The binder covered a surface made of a helix and an adjacent strand, with the loop that follows it, on a pyridoxamine 5'-phosphate oxidase family protein from Rhodocyclus.

Target sequence: MAKYTLAAEIRELLNRADSVKTLALLAEDGSPYVIFAPGLHVDDDGRLVYPEAFEHSQLNALLVRAVWFKRPLTVALLAADGRSFQIAATPYKAVISGPLFEHYYRQKQQADAAFSLSTVWLIDALSVSETSDPVRGPASETGRMPLLHLDRIARPASN

Starting binder, a 65-residue minibinder: SEWIRVIEYDGKDKRAFEKAVRMMKGVLAQLPDKVEAFESDDKVIFISDNFEVIIEDGELMYRDR

Modelled complex:
Amino acid sequence: MAKYTLAAEIRELLNRADSVKTLALLAEDGSPYVIFAPGLHVDDDGRLVYPEAFEHSQLNALLVRAVWFKRPLTVALLAADGRSFQIAATPYKAVISGPLFEHYYRQKQQADAAFSLSTVWLIDALSVSETSDPVRGPASETGRMPLLHLDRIARPASN
Amino acid sequence: SEWIRVIEYDGKDKRAFEKAVRMMKGVLAQLPDKVEAFESDDKVIFISDNFEVIIEDGELMYRDR
């Protein structure tokens, strides 16, 4: 089975400081869990990487169980230009020591004297879909956005 | 059921072993499962009705029960 590779543009957007990124997972009771993940990025090898600061975070527990039960997670990406994407992904490894961990440890140490780093999560991207619609932007004001009112189109028929 | 490797650490690094144990205790504290722990200097087993976790020799491994 061919391995999915994030497109260069998506990798670039994920690595911009002005992009907004979230991680979304299902909690054990089936409820959604969503957090902002500003440290989420793509490394030189094309892997999604999330450096978690705290050993006891709820996110660590959910990621461990996502590996256990082979549960997917979703990354939501909002670029500064308003484009948005969903990235289907799966976590596969927690790195807590060794060269990769030391790389991020030193990077954080240099950036912030009060840094914390517990775990470097490695995540495989599975697919990407754009959730923004180019028709929603300024073009929607010209009547070129047939999807602008999807809830109005899908509303129950009135008498 | 199949063993799943979740964490890799340097098996010769005592600090990495202790960190894996602390991390797993934190994970388990956030879950509803009742867990028994069996601990030694270089091996920890966490057992519940639903799963087993073993931390030993540079790996944290998980299995459904």

The binder's first strand paired with the target's strand at A94, passing K93 and I96. Its helix lay between target E55, S118 and V64, while several hydrophobic binder side chains gathered around target W68. All structures and outcomes here were computed, and none was checked by experiment.

## Variant 1: A16L

Modeling suggested that, upon A16L, the binder lost affinity for the target. A16, in the binder's helix, had only grazed target I96 and S97, and with leucine no reliable complex emerged. There may have been too little room for the larger side chain.

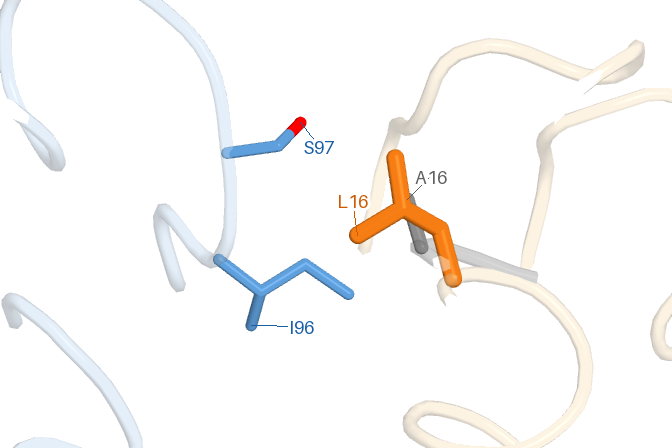
A16L beside target I96 and S97, with the old side chain gray, the new one orange and target residues blue. The close-ups each come from a single predicted structure, whose polar contacts are dashed; the text follows the consensus of the predictions, so the two can differ.

## Variant 2: A20L/V27A

The A20L/V27A variant was predicted to perform worse than the running best, still the starting design. In the binder's helix, A20 had brushed target I96 and V27 had rested on target A61 and V64. The variant found no dependable binding position. Crowding at 20 or lost packing at 27 could have been responsible.

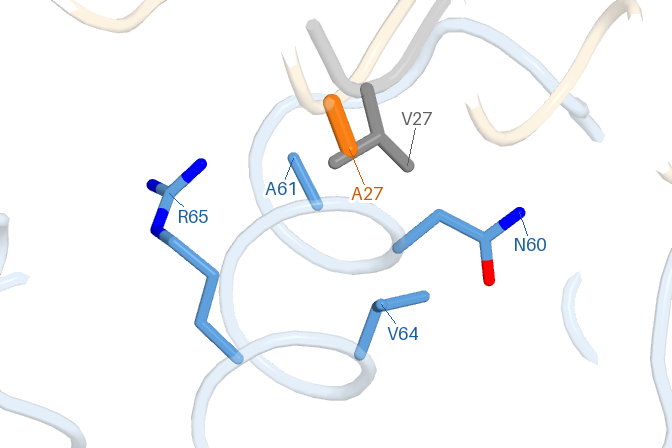
V27A with target N60, A61, V64 and R65.

## Variant 3: Y9S

With Y9S, the modeled binder held the target about as firmly as before, and the starting design stayed. Serine, in the loop after the first strand, lay against target I96 as tyrosine had, so the ring seemed dispensable in this design.

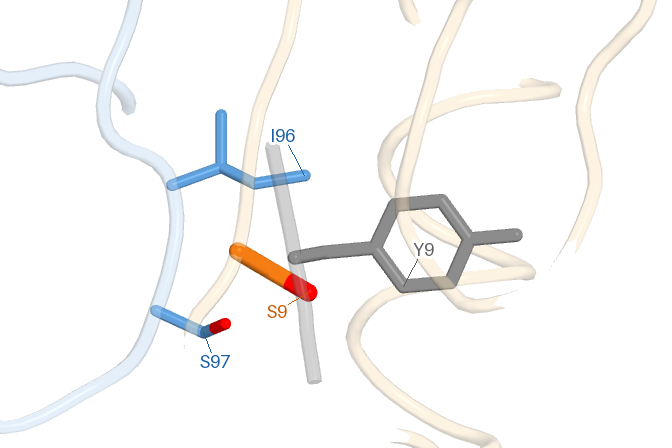
Y9S next to target I96 and S97.

## Variant 4: D10G/L31Q

According to the prediction, D10G/L31Q made the binder no better or worse at holding the target. Both sat in binder loops. D10 had hydrogen-bonded through its backbone to target S97, and L31 had leaned on target R65 and W68; glycine merely skimmed S97, and glutamine R65. Those contacts apparently mattered little here, and neither substitution was kept.

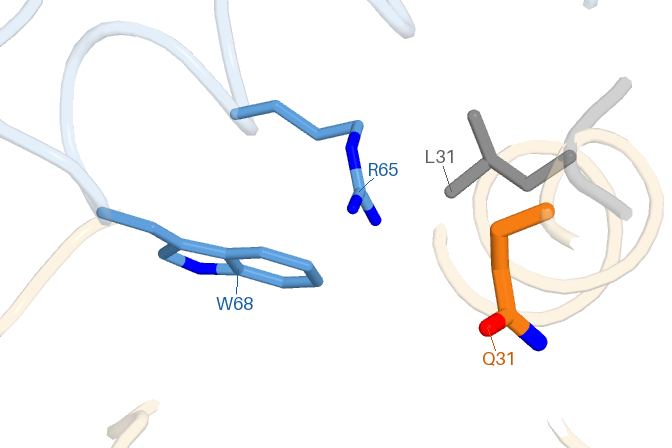
L31Q near target R65 and W68.

## Variant 5: K19R/V27F

With K19R/V27F, the binder's predicted hold on the target tightened greatly, and this became the running best. In the binder's helix, K19 had packed against target I96 and S118 and hydrogen-bonded to their backbones. Arginine kept the packing and the S118 bond, gave up the I96 bond, and added a salt bridge to target E55 and a hydrogen bond to T119. Its broad guanidinium group can serve several acceptors at once.

Farther along, V27 had touched target A61 and V64, whereas phenylalanine spread across V64, R65, W68 and F69, a patch suited to an aromatic ring. Elsewhere, binder D13 gained a hydrogen bond to target S97, A16 settled onto target I96, and R5 came near the like-charged target K93. This variant alone could not divide the credit between the substitutions.

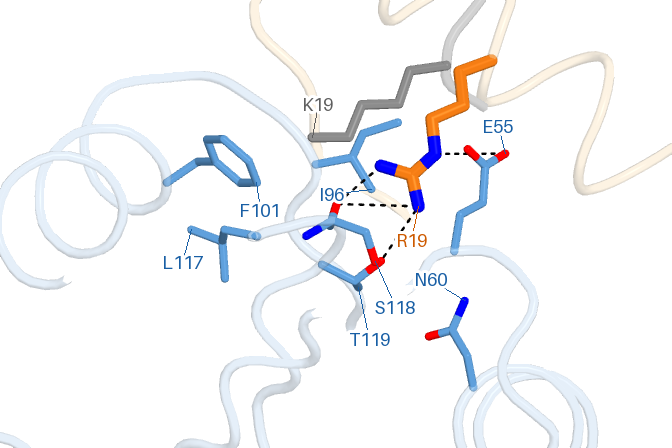
K19R among target E55, N60, I96, F101, L117, S118 and T119.

## Variant 6: D13L/Y62D

Modeling suggested that D13L/Y62D cost the binder much of its affinity. Binder loop residue D13 had bonded to target S97, while Y62, on the last strand, had packed on target W68 and bonded to its backbone. No credible complex remained. Leucine has no polar side-chain group and aspartate is short and poor at covering a ring, so either could have hurt.

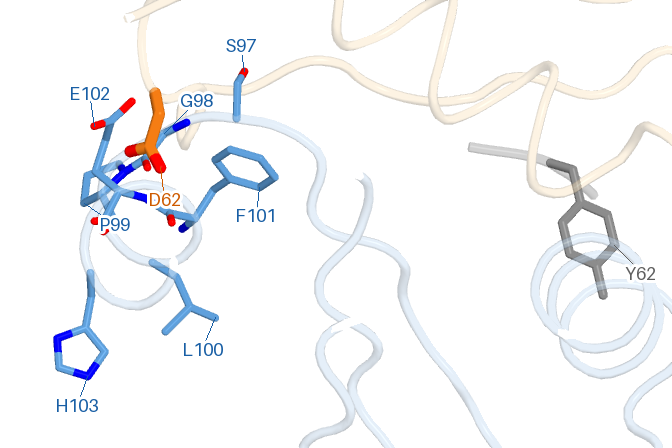
Y62D, with the variant laid onto the earlier design's pose and target S97 through H103 drawn.

## Variant 7: Y9I

The Y9I variant was predicted to perform far worse than the running best. Binder Y9 had rested on target I96, but with isoleucine the binder could not be placed reliably. Since serine had been tolerated in the starting design, ring loss was an unconvincing explanation; perhaps a beta-branched residue strained the loop.

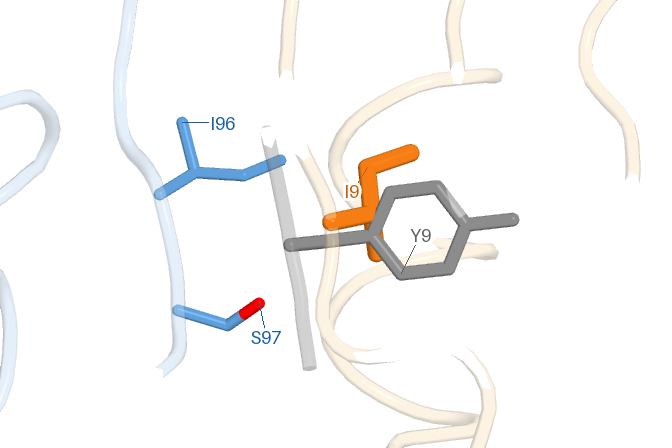
Y9I alongside target I96 and S97.

## Variant 8: D13Q/A16M

With D13Q/A16M, the binder was expected to hold the target far less firmly. D13 had bonded to target S97 and A16 had fitted against target I96, and the variant had no well-defined pose. As with A16L, bulk at 16 was a suspect, though the change at 13 could also have contributed.

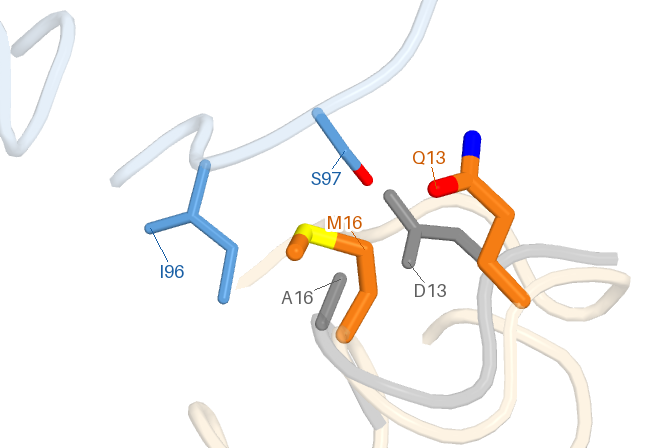
D13Q and A16M by target I96 and S97.

## Variant 9: Y62W

According to the prediction, Y62W made the binder much worse at holding the target. Tryptophan still packed on target W68 but lacked tyrosine's hydrogen bond to that residue's backbone. The bulkier ring may have fitted poorly, with its donor out of position.

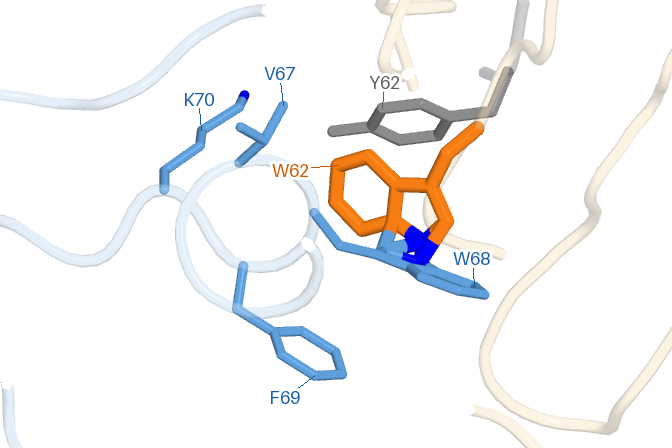
Y62W with target V67, W68, F69 and K70.

## Variant 10: F27L

With F27L, the computed hold on the target loosened sharply. Leucine in the binder's helix reached target R65 and W68 but no longer V64 or F69. Binder D13 lost its bond to target S97, and R19 lost its E55 packing and T119 bond while gaining a bond to the I96 backbone. Hydrophobicity alone seemed insufficient without the ring's breadth.

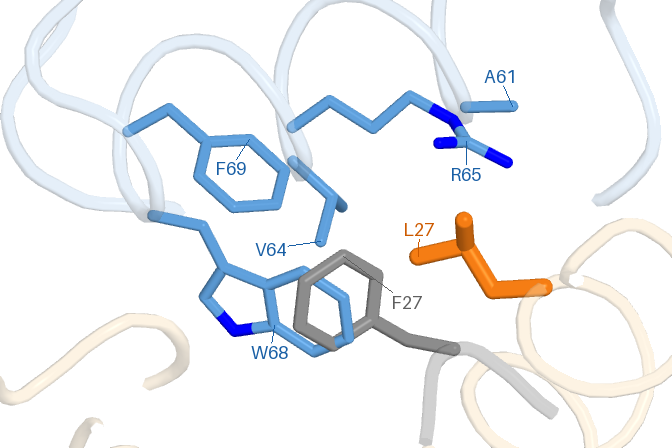
F27L against target A61, V64, R65, W68 and F69.

## Variant 11: D10T/R19N

Modeling suggested that, upon D10T/R19N, affinity fell steeply. Binder D10 had contacted target S97, and R19 had tied together target E55, I96, S118 and T119. No trustworthy complex was obtained. Asparagine, short and neutral, could hardly replace arginine's network, although the threonine's share was unknown.

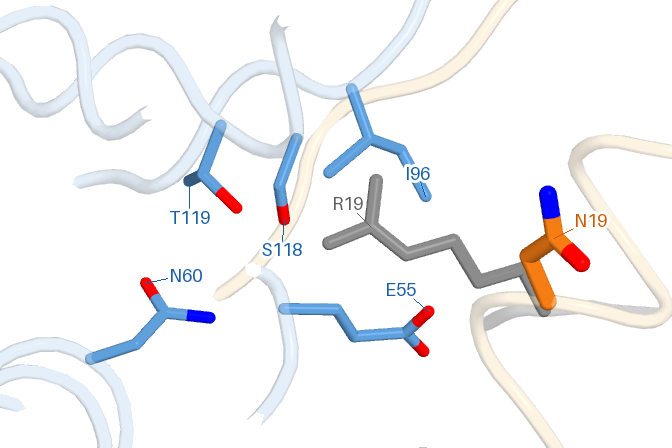
R19N with target E55, N60, I96, S118 and T119.

## Variant 12: R5E

The R5E variant was predicted to perform better than the running best, and replaced it, carrying K19R/V27F along. On the binder's first strand, R5 had put a positive charge close to target K93. Glutamate packed against that lysine and formed a salt bridge, plausibly turning repulsion into attraction.

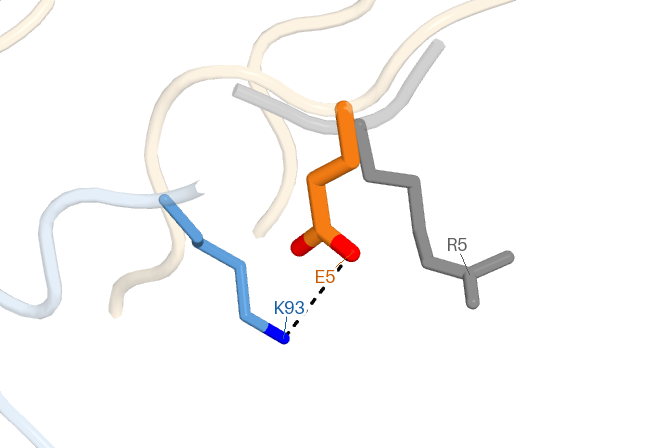
R5E beside target K93.

## Variant 13: R22E

With R22E, the modeled binder held the target about as firmly, and the substitution was not kept. R22, in the binder's helix, had formed a salt bridge with target E55, whereas glutamate made no lasting contact. The bridge was perhaps redundant, given that binder R19 also engaged E55.

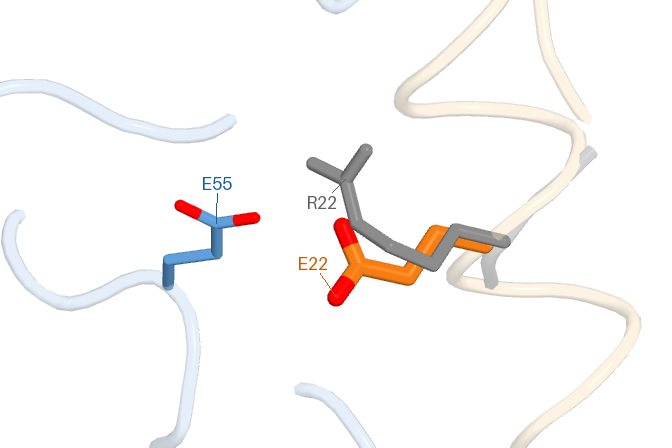
R22E near target E55.

## Variant 14: F27S

According to the prediction, F27S made the binder far worse at holding the target. Serine touched target W68 and bonded through its backbone to R65, but left V64 and F69 uncovered. Binder F51 also came off W68, and D10 packing and the D13 bond at target S97 were lost. New bonds from binder R19 to target I96 and S118 did not compensate. As with leucine, removing the ring appeared to unsettle distant contacts too.

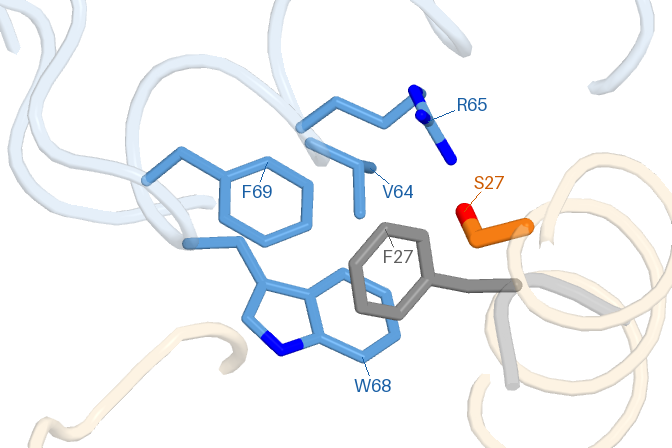
F27S facing target V64, R65, W68 and F69.

## Variant 15: V6A

With V6A, the predicted hold was essentially unchanged, and the running best stood. Alanine on the first strand lost valine's packing on target V67 but preserved the backbone pairing with A94. Binder L31 gained contact with target W68, and Y62 a bond to the V67 backbone, which may have offset a small loss.

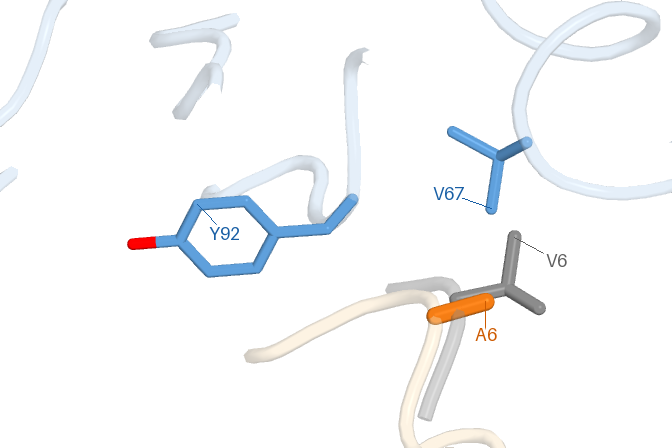
V6A with target V67 and Y92.

## Variant 16: E5D

Modeling suggested that, upon E5D, the binder lost a great deal of affinity. Aspartate kept the salt bridge to target K93 but not the packing against it. Binder D13 and A16 lost contacts with target S97 and I96, while R19 gained bonds to I96 and S118. The shorter side chain may have reached K93 only by shifting the binder.

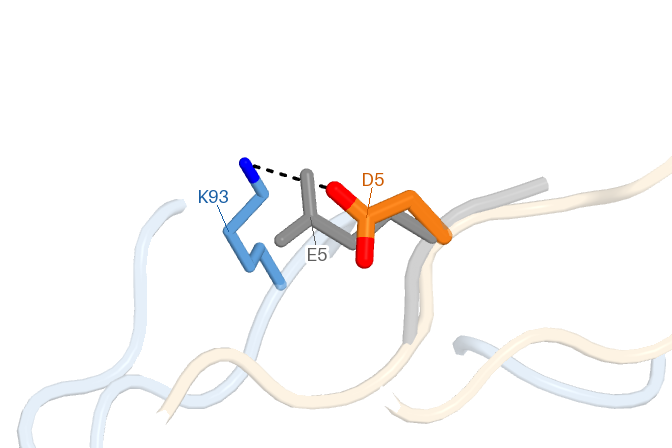
E5D next to target K93.

## Variant 17: E5Q/E8R

The E5Q/E8R variant was predicted to perform much worse than the running best. Both first-strand glutamates had formed salt bridges with target K93. Glutamine retained packing and offered a hydrogen bond; arginine kept K93 packing and backbone pairing with target A94 and I96, but lost contact with V95. Losing both bridges and placing a positive charge beside K93 was the likely cause, though the substitutions were not separated.

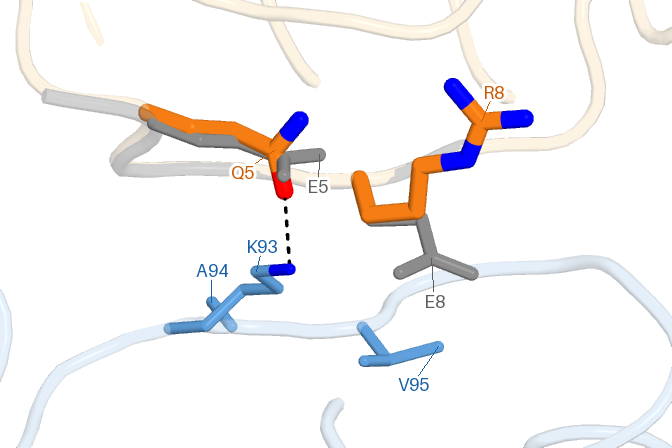
E5Q and E8R along target K93, A94 and V95.

## Variant 18: F51G

With F51G, the binder was expected to hold the target much less firmly. F51, on the fourth strand, had packed on target W68, and glycine made no persistent contact. Binder D13 lost its S97 bond, while R19 gained one to the target's I96 backbone. The substitution probably opened a gap beside W68, and glycine may also have weakened the binder's sheet.

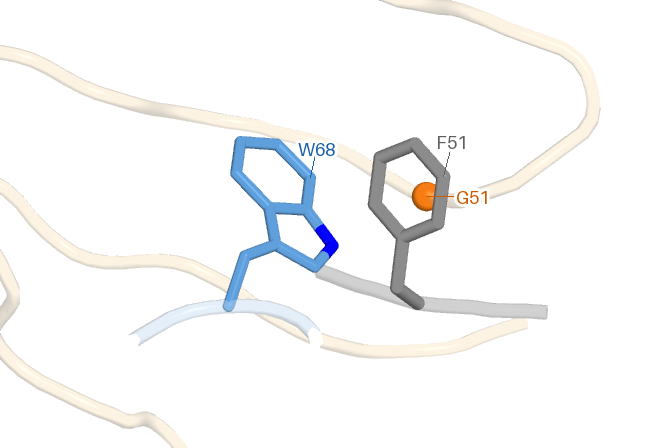
F51G by target W68.

## Variant 19: Y62K

According to the prediction, Y62K made the binder better at holding the target, and it became the running best. In the preceding best design, binder Y62 had packed on target W68 without the backbone hydrogen bond seen earlier. Lysine made both contacts. Its flexible chain can lie along a ring while its amine reaches a carbonyl, a combination that rigid tryptophan and short aspartate would probably struggle to match.

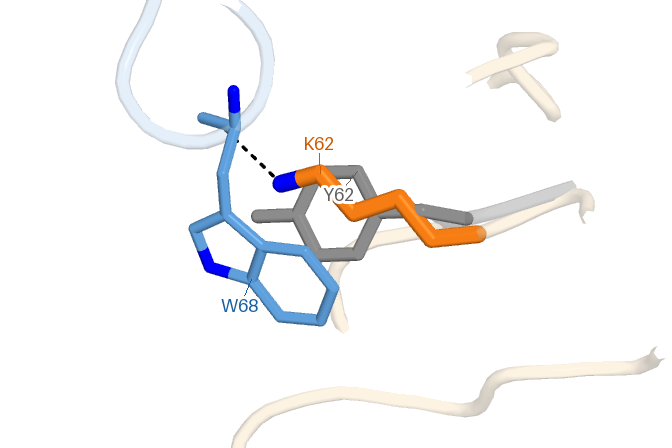
Y62K against target W68.

## The resulting design

The best design overall carried R5E/K19R/V27F/Y62K. It was predicted to bind far better than the start, with a confidently modeled interface.

Final sequence: SEWIEVIEYDGKDKRAFERAVRMMKGFLAQLPDKVEAFESDDKVIFISDNFEVIIEDGELMKRDR

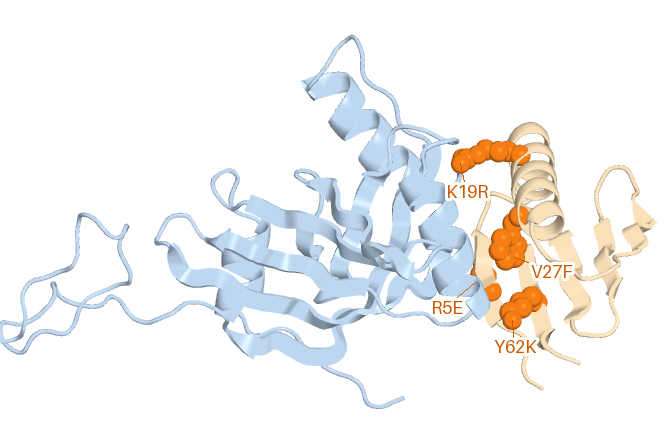
The whole final complex, with the target pale blue, the binder pale orange and side chains that differ from the start as orange spheres.

## What this target wants

On the target's helix, the predictions favored a broad aromatic ring at binder position 27, spanning V64, R65, W68 and F69. Target W68 was best enclosed, with binder F51 joined by M24, L28 and V53, and with lysine at 62 supplying packing and a hydrogen bond.

Along the target's strand, they favored backbone pairing from binder positions 6 and 8, with glutamates at 5 and 8 facing target K93. At 5, both length and charge seemed to count. Arginine at 19, linking target E55, S118 and T119, belonged to the best designs, although it was never changed alone. Binder positions 6 and 22 tolerated the substitutions tried.

The predictions argued against smaller residues at 27, glycine at 51, tryptophan at 62, aspartate at 5 and positive charge near target K93. Near target I96, they favored keeping alanine at binder position 16 and avoiding isoleucine at 9.